# A helical minibinder against a rhodanese domain

A binder at this site has to satisfy charged, polar and greasy groups that lie side by side. The target, a rhodanese domain-containing protein from flowering plants (Mesangiospermae), presents arginine, lysine and glutamate side chains among valines, a leucine and a loop proline. Covering the nonpolar groups can favor binding, but polar groups that lose their water need new partners.

Target sequence: MIESLTVGVTEARKVVASGRRYLDVRLPEVFEAGHVEGAINIPFYSSVTPEGKVKNPQFVQQVSELFGKDDEFIVACNSGVRSKLATIDLANAGFKNVKNMAGGYLAWKKAEFGFLRRFLNQNNHGFHPLQKLP

Starting binder, 71 residues: MKTEEELEKIRKELDAAAIKYIEHNKNSSSDGLDENGIDIDEFQDFVLDFLVLKGLYDTDEFLSYAVRKYL

Predicted starting complex, target first:
């Protein structure tokens, strides 16, 4: 059941590329430090410190204000741990097509770097056009 | 790309944050989730927020370091 709510980064990138949204549930300051282009930030925790963390008591309500219960969207944090909990809470609240992204933003960023490198090579944008000459 | 000096500063700051985390969560989490009563996934989640805030996205080495040293 939980596995059916989780997708890998490759599938998540296809979902977002199709026009579906990416919900980033990290703290706002972490989001501002770097995030997926176009991502929407609604933090699952309102604070995280070494001494503890506090759940955002309005998380489900805030998501409901922006997303419909039948919308397909990706839920992510840094690694997939926090966003798995967030995805479960949303599913329990009636969101039918939410998917947790395993590997989180960090896996996404790693895949983005690899994709860009391959894309530039395929389009001969100066990376290695001369390396193919004998 | 971060210099060795920048990486060493991040490591020192990570050490300080991790020590504080372990002290507060070890005392609060007596249920024995690992040898020291720390939930490994939650510790890693905390460390990743810290590293991303420092602009470090290639996190595997520092995350492994923190787990080996403090757990």
């Amino acid at each position: 059941m939980i596995e059916s709510l989780t997708v890998g980064v490759t599938e998540a990138r296809k979902v977002v590329a199709s026009g579906r949204r990416y919900l980033d549930v990290r703290l706002p300051e972490v989001f501002e430090a770097g995030h997926v282009e176009g991502a929407i930030n609604i933090p699952f925790y309102s604070s995280v410190t070494p001494e503890g963390k506090v759940k955002n008591p309005q998380f489900v309500q805030q998501v409901s204000e922006l997303f419909g219960k039948d919308d397909e969207f990706i839920v992510a944090c840094n690694s997939g741990v926090r966003s798995k909990l967030a995805t479960i809470d949303l599913a329990n609240a009636g969101f039918k097509n939410v998917k947790n992204m395993a590997g989180g933003y960090l896996a996404w960023k790693k895949a983005e770097f690899g994709f860009l490198r391959r894309f530039l090579n395929q389009n001969n944008h100066g990376f290695h056009p001369l390396q193919k000459l004998p | 790309m971060k210099t060795e000096e920048e990486l060493e500063k991040i490591r020192k700051e990570l050490d300080a944050a991790a020590i504080k985390y372990i002290e507060h969560n070890k005392n609060s989490s007596s249920d024995g989730l690992d040898e020291n009563g720390i939930d490994i996934d939650e510790f890693q989640d905390f460390v990743l927020d810290f590293l991303v805030l420092k602009g470090l996205y290639d996190t595997d080495e520092f995350l492994s370091y923190a787990v080996r040293k403090y757990l």

All structures and outcomes here are computed, not measured: the effect of each edit is inferred from how a predicted interface is rated. Each round edits the baseline, the best binder so far, and its edits are carried forward only if the variant outperforms that baseline.

## Helix 1 and its neighbors on helix 2

Problem: What does Lys20Phe + Val52Phe do in round 1?

Solution: The modelled interaction gets weaker. Phe20, on helix 1, lies against the target's Pro50 and Glu51 but cannot keep lysine's salt bridge to Glu51. Phe52, on helix 2, reaches beyond the target's Val30 to Asn78 and Tyr105. The extra packing may not repay the lost charge pair.

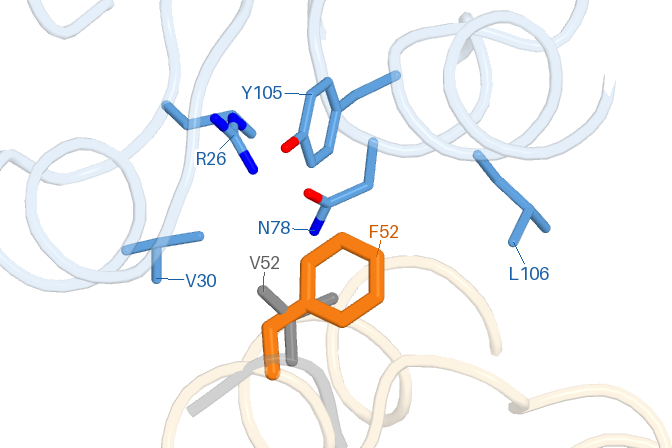
Val52Phe near the target's Val30, Asn78 and Tyr105, with the old side chain gray, the new one orange and target residues blue. Only one of the repeated predictions is pictured each time, with dashes for its possible hydrogen bonds; the text counts only contacts that most of the models share.

Problem: How does Ala17Ser + Phe46Asn + Leu53Met fare in round 2?

Solution: It is predicted to bind worse. Phe46 on helix 2 covers the target's Pro50, whereas the small, polar Asn46 only grazes that region, a plausible cause. Ser17 remains marginal, and Met53 keeps leucine's contacts with the target's Glu29 and Val30.

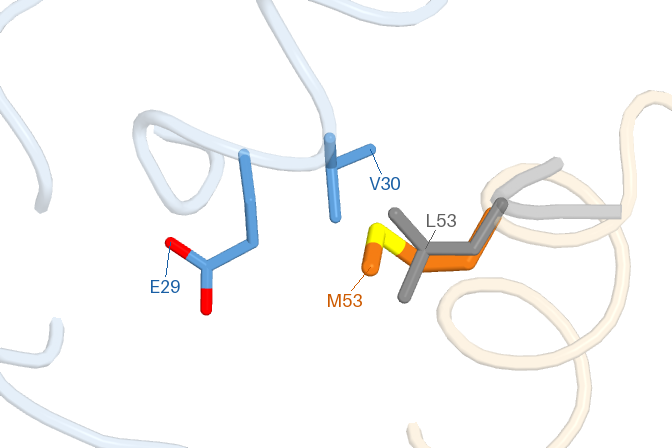
Leu53Met beside the target's Glu29 and Val30.

Problem: What follows from Lys20Arg + Glu42Lys in round 3?

Solution: Predicted affinity is lower. Arg20 preserves the salt bridge to the target's Glu51. On helix 2, however, Lys42 replaces a salt bridge to the target's Lys53 with two positive charges close together, so repulsion is the likelier explanation.

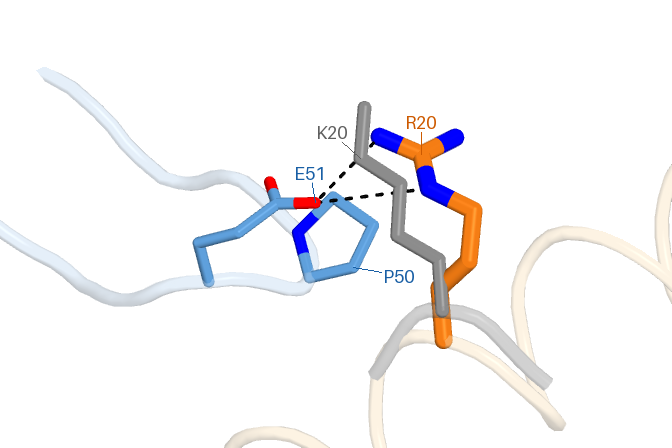
Lys20Arg with the target's Pro50 and Glu51.

## The binding face of helix 2 and its surroundings

Problem: Round 4 brings Ala17Gly + Asp49His + Leu53Ile; what happens?

Solution: The modelled interaction gets much weaker, and no reliable binding arrangement emerges. In the baseline, Asp49 hydrogen-bonds to the target's Asn78 and forms a salt bridge with Arg82. Histidine lacks that negative charge, though glycine could also loosen helix 1.

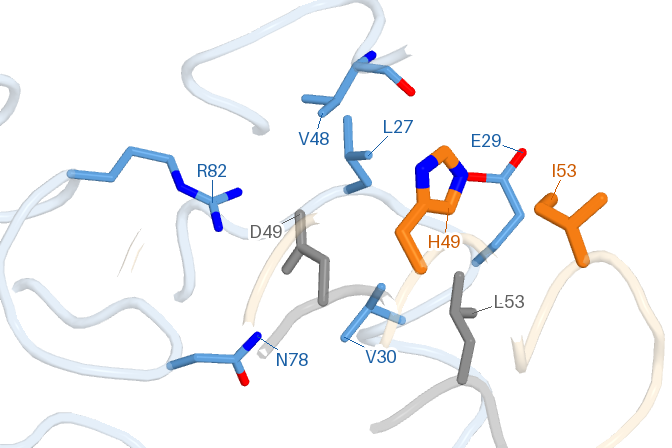
Asp49His and Leu53Ile with the target's Glu29, Val30, Asn78 and Arg82.

Problem: What is the effect of Tyr21Met + Phe46Tyr in round 5?

Solution: The pair is expected to reduce affinity. Both positions still rest on the target's Pro50, and Tyr46 adds Thr49, but the binder's Asn25 loses its hydrogen bond to the Pro50 backbone. The original rings may fit around the proline better.

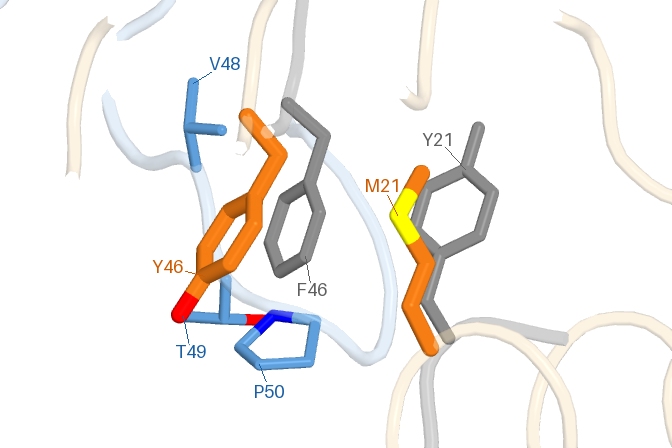
Phe46Tyr and Tyr21Met by the target's Val48, Thr49 and Pro50.

Problem: How does round 6 go with Glu42Val + Asp45Gln + Tyr57His?

Solution: The variant underperforms badly in silico and cannot be placed with confidence. It removes the acids that pair with the target's Lys53 and Arg82, which probably matters. It also replaces the loop tyrosine that hydrogen-bonds to the target's Ala33 backbone.

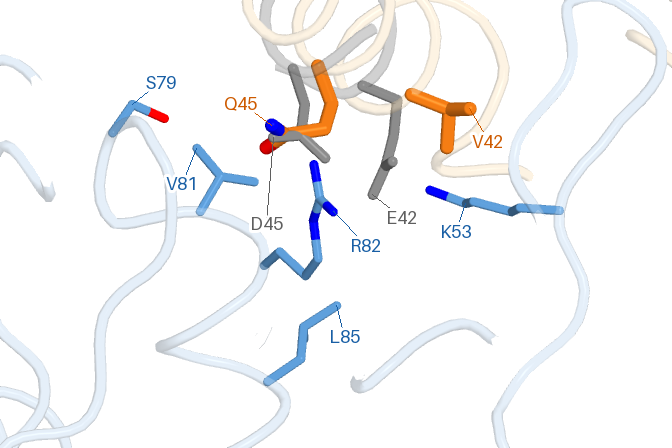
Asp45Gln and Glu42Val, laid onto the earlier design's pose, near the target's Lys53, Val81 and Arg82.

Problem: What about Glu42Val + Tyr57Phe in round 7?

Solution: Predicted affinity falls. Val42 touches the target's Lys53 without pairing with its charge. Phe57, lacking a hydroxyl, loses the bond to the target's Ala33 and lies against Lys109, Lys110 and Phe113. The milder drop than in round 6 hints that keeping Asp45 helps, although position 57 differs too.

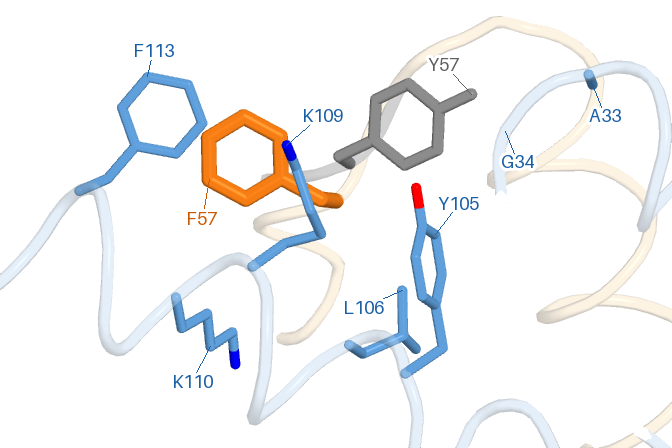
Tyr57Phe among the target's Ala33, Tyr105, Lys109, Lys110 and Phe113.

Problem: Where does Lys20His + Leu53Phe lead in round 8?

Solution: The variant is predicted to bind worse, with its placement uncertain. Mostly neutral histidine is a poor substitute for lysine opposite the target's Glu51, and phenylalanine may be too bulky beside Glu29 and Val30.

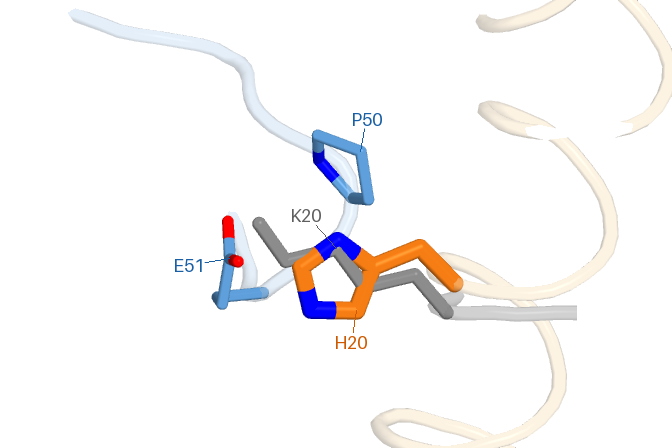
Lys20His near the target's Pro50 and Glu51.

Problem: What comes of Asp45Met + Asp49Ala + Leu53Phe in round 9?

Solution: Predicted affinity drops sharply, and the model finds no trustworthy pose. Both aspartates that pair with the target's Arg82 become nonpolar, plausibly leaving it without a partner. Phe53 may contribute as well.

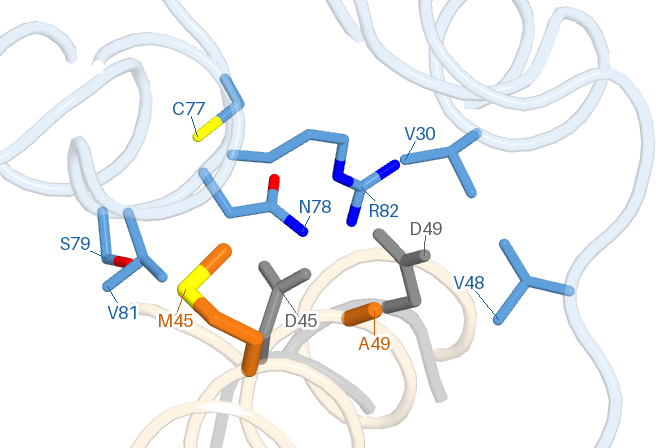
Asp49Ala and Asp45Met, laid onto the earlier design's pose, around the target's Asn78, Val81 and Arg82.

Problem: What does Asp41Gly + Leu48Val do in round 10?

Solution: The modelled interaction gets much stronger, and this becomes the baseline. Asp41 rests on the target's Val81, whereas Gly41 makes a backbone hydrogen bond to Ser79. Val48 keeps leucine's contacts with the target's Asn78 and Leu106.

The binder shifts, and its Asp45 gains hydrogen bonds to the target's Asn78, involving both backbone and side chain. The binder's Asn25 and Tyr57 lose their bonds to the target backbone. Smaller residues may let helix 2 settle closer, but neither edit is tested alone.

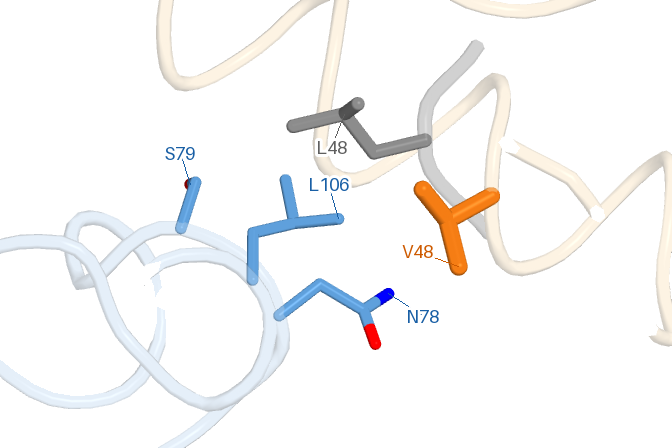
Leu48Val with the target's Asn78, Ser79 and Leu106.

## The Pro50 loop and the Val30 patch of the target

Problem: How does Lys20Ser + His24Arg fare in round 11?

Solution: It is predicted to bind far worse. Lys20 and His24 lie on the target's Pro50 and Glu51, respectively, but neither replacement holds a steady contact. The binder's Tyr21 also leaves Pro50, suggesting that helix 1 loses its hold on this loop.

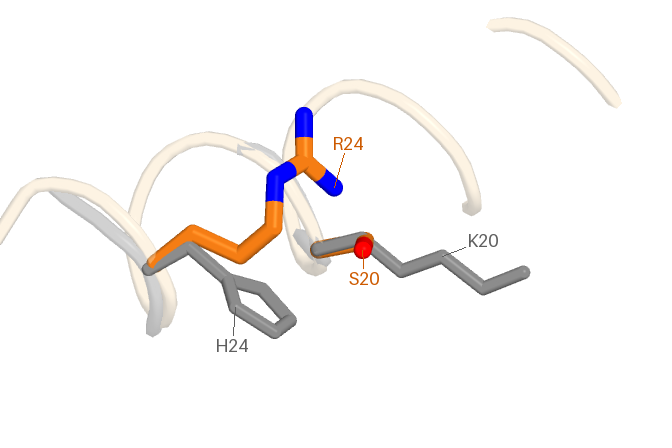
His24Arg and Lys20Ser, with the old binder laid onto the new pose and no target residue close enough to draw.

Problem: What results from Met1Glu + His24Glu + Val48Ala in round 12?

Solution: The modelled interaction weakens greatly. Position 1 stays clear of the target. Glu24 touches the target's Pro50 and Glu51, an unpromising neighbor for another acid. Ala48 keeps the target's Asn78 but loses Leu106, so alanine may be too short.

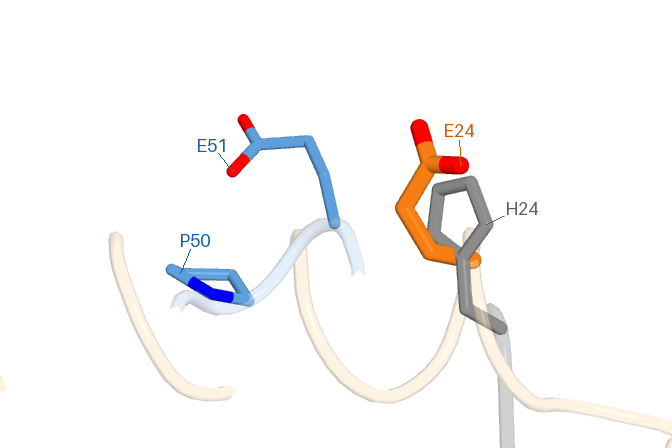
His24Glu beside the target's Pro50 and Glu51.

Problem: Round 13 applies Val52Phe + Tyr57Phe; with what outcome?

Solution: Predicted affinity is much lower. Phe57 stays on the target's Ala33, while Phe52 extends from Val30 to Tyr105 and Leu106. Gly41 and Asp45 lose hydrogen bonds to the target's Ser79 and Asn78. The larger side chain at 52 may prop helix 2 away from them.

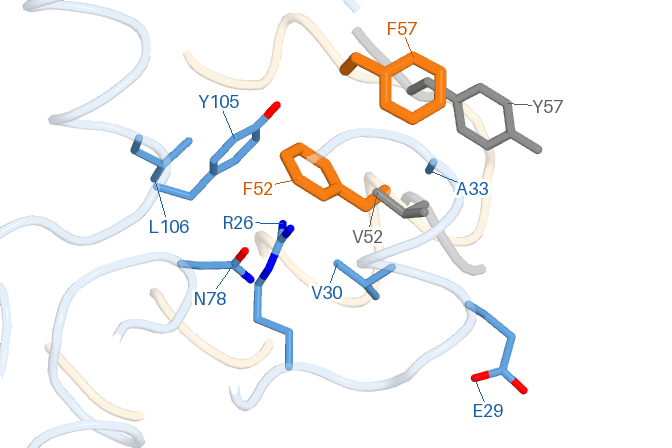
Val52Phe and Tyr57Phe near the target's Val30, Ala33, Tyr105 and Leu106.

Problem: What does His24Arg + Glu42Tyr do in round 14?

Solution: It underperforms in silico. Arg24 hydrogen-bonds to the target's Glu51 backbone, so arginine here can reach the loop despite round 11. Tyr42 trades the salt bridge with the target's Lys53 for packing on Val81, and the binder's Tyr21 slips off Pro50. Either loss could explain the decline.

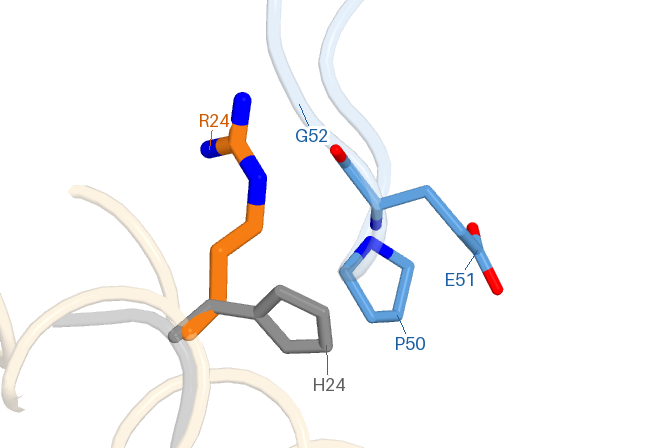
His24Arg, with the old binder laid onto the new pose, by the target's Pro50, Glu51 and Gly52.

## The target's Asn78 loop and the interface rim

Problem: What is the effect of Asp39Pro + Gln44His in round 15?

Solution: It is expected to reduce affinity greatly. The original residues only brush the target, Asp39 at Val81 and Gln44 at Ser79 and Leu106, and their replacements make no lasting contact. Yet Gly41 and Asp45 lose hydrogen bonds to the target's Ser79 and Asn78. Proline in the preceding loop may distort the start of helix 2.

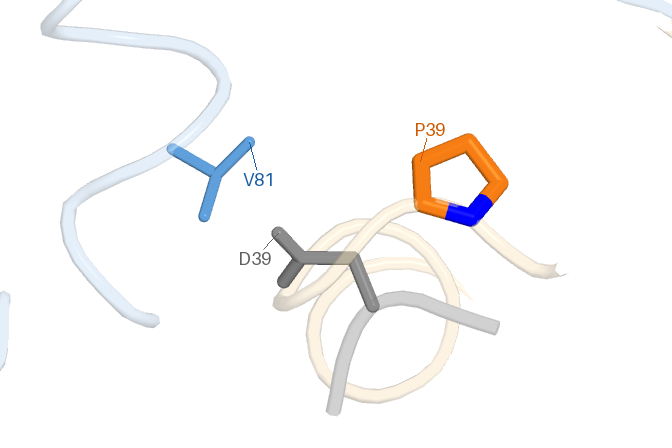
Asp39Pro near the target's Val81.

Problem: How does Lys20Glu + Asn25Lys fare in round 16?

Solution: The modelled interaction gets weaker. Both helix 1 edits bring like charges together, Glu20 by the target's Glu51 and Lys25 by its Lys53. Repulsion probably outweighs the packing Glu20 provides.

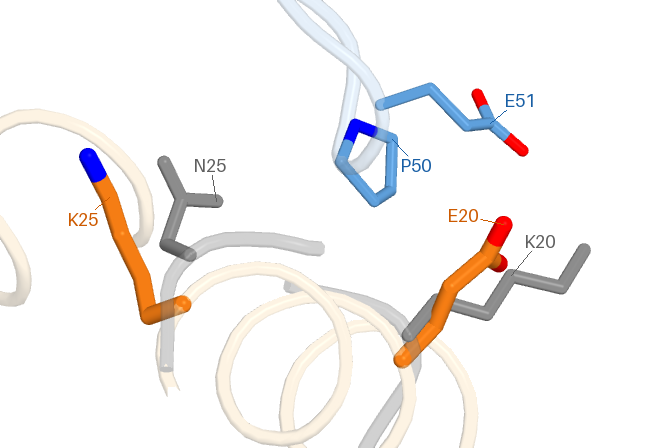
Lys20Glu and Asn25Lys with the target's Pro50 and Glu51.

Problem: What follows from Asp45Gln + Val48Asn in round 17?

Solution: The variant is predicted to bind far worse and has no dependable pose. Glutamine cannot keep the salt bridge to the target's Arg82, and its extra length may disrupt the bonds to Asn78. Asn48 puts a polar amide where valine meets the target's Leu106.

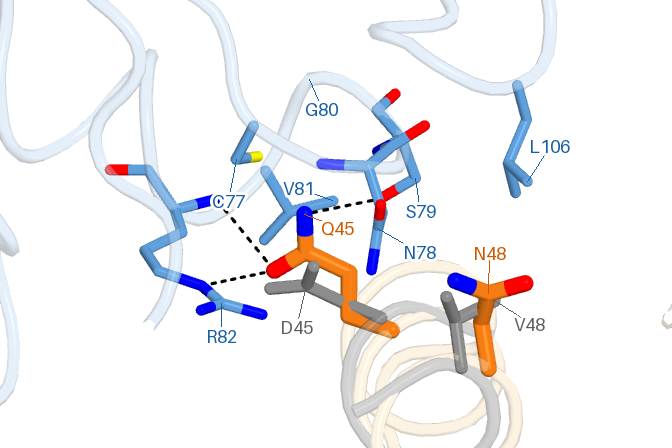
Asp45Gln and Val48Asn around the target's Asn78, Ser79, Arg82 and Leu106.

Problem: What happens with Tyr21Ser + Gln44Glu + Asp60Lys in round 18?

Solution: Predicted affinity falls steeply. Ser21 swaps ring packing on the target's Pro50 for a hydrogen bond to its backbone, while Glu44 and Lys60, the latter on helix 3, lose marginal contacts. The binder shifts, breaking the bond from Gly41 to the target's Ser79 and the bridge from Glu42 to Lys53. Asp45 picks up that lysine, apparently without compensating.

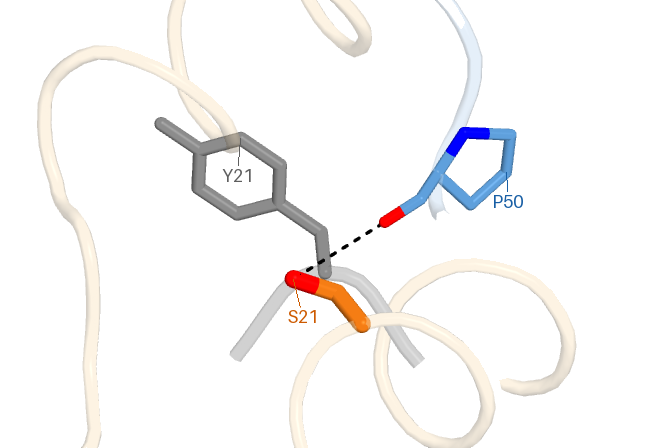
Tyr21Ser beside the target's Pro50.

Problem: What does Asn25Leu + Glu42Asp + Tyr57Lys do in round 19?

Solution: It outperforms the baseline in silico and is carried forward. The shorter Asp42 keeps the salt bridge to the target's Lys53. Leu25 has no steady contact, and Lys57 only grazes the target's Ala33, where tyrosine packs. The gains appear on helix 1: Ala17 meets the target's Pro50, Lys20 packs against Glu51, and Tyr21 hydrogen-bonds to Lys53. The contacts do not reveal which edit is responsible.

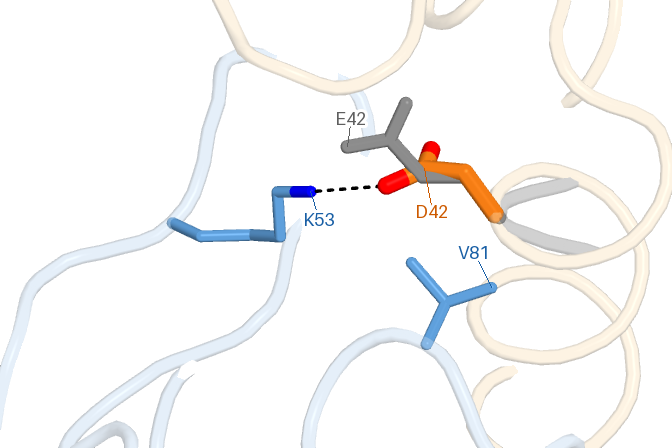
Glu42Asp with the target's Lys53 and Val81.

## The whole interface

The best design overall carries Asn25Leu + Asp41Gly + Glu42Asp + Leu48Val + Tyr57Lys. It is predicted to bind far better than the start, with a confidently modelled interface.

Final binder: MKTEEELEKIRKELDAAAIKYIEHLKNSSSDGLDENGIDIGDFQDFVVDFLVLKGLKDTDEFLSYAVRKYL

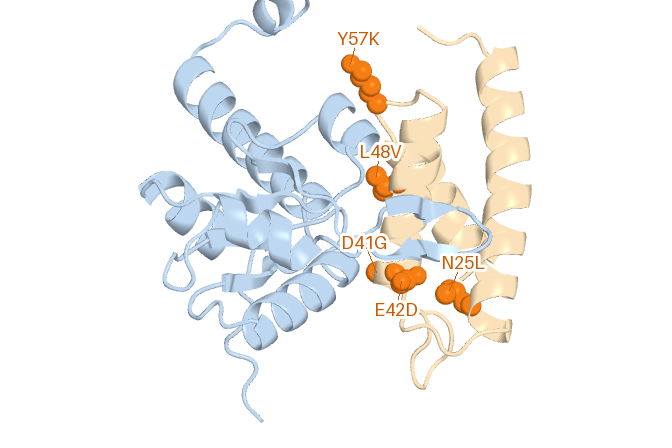
The final complex, with the target pale blue, the binder pale orange and side chains that differ from the start as orange spheres.

Because every round combines edits, preferences at single positions remain inferences. The predictions favor an acidic face on helix 2: Asp45 and Asp49 engaging the target's Asn78 and Arg82, and an acid at 42 opposite its Lys53. They also favor Gly41 together with Val48, which leaves the binder's backbone bonded to the target's Ser79 and a compact nonpolar side chain on its Leu106. The binder's Val52 and Leu53 cover the target's Val30 and Glu29, respectively.

Around the target's Pro50, the predictions favor the aromatic rings of the binder's Tyr21 and Phe46, with Lys20 and His24 meeting the target's Glu51. They disfavor neutralizing the helix 2 acids, placing like charges near the target's Glu51 or Lys53, and putting phenylalanine at binder position 52 or 53. Alanine or asparagine at 48 and proline at 39 also appear only in variants with much lower predicted affinity.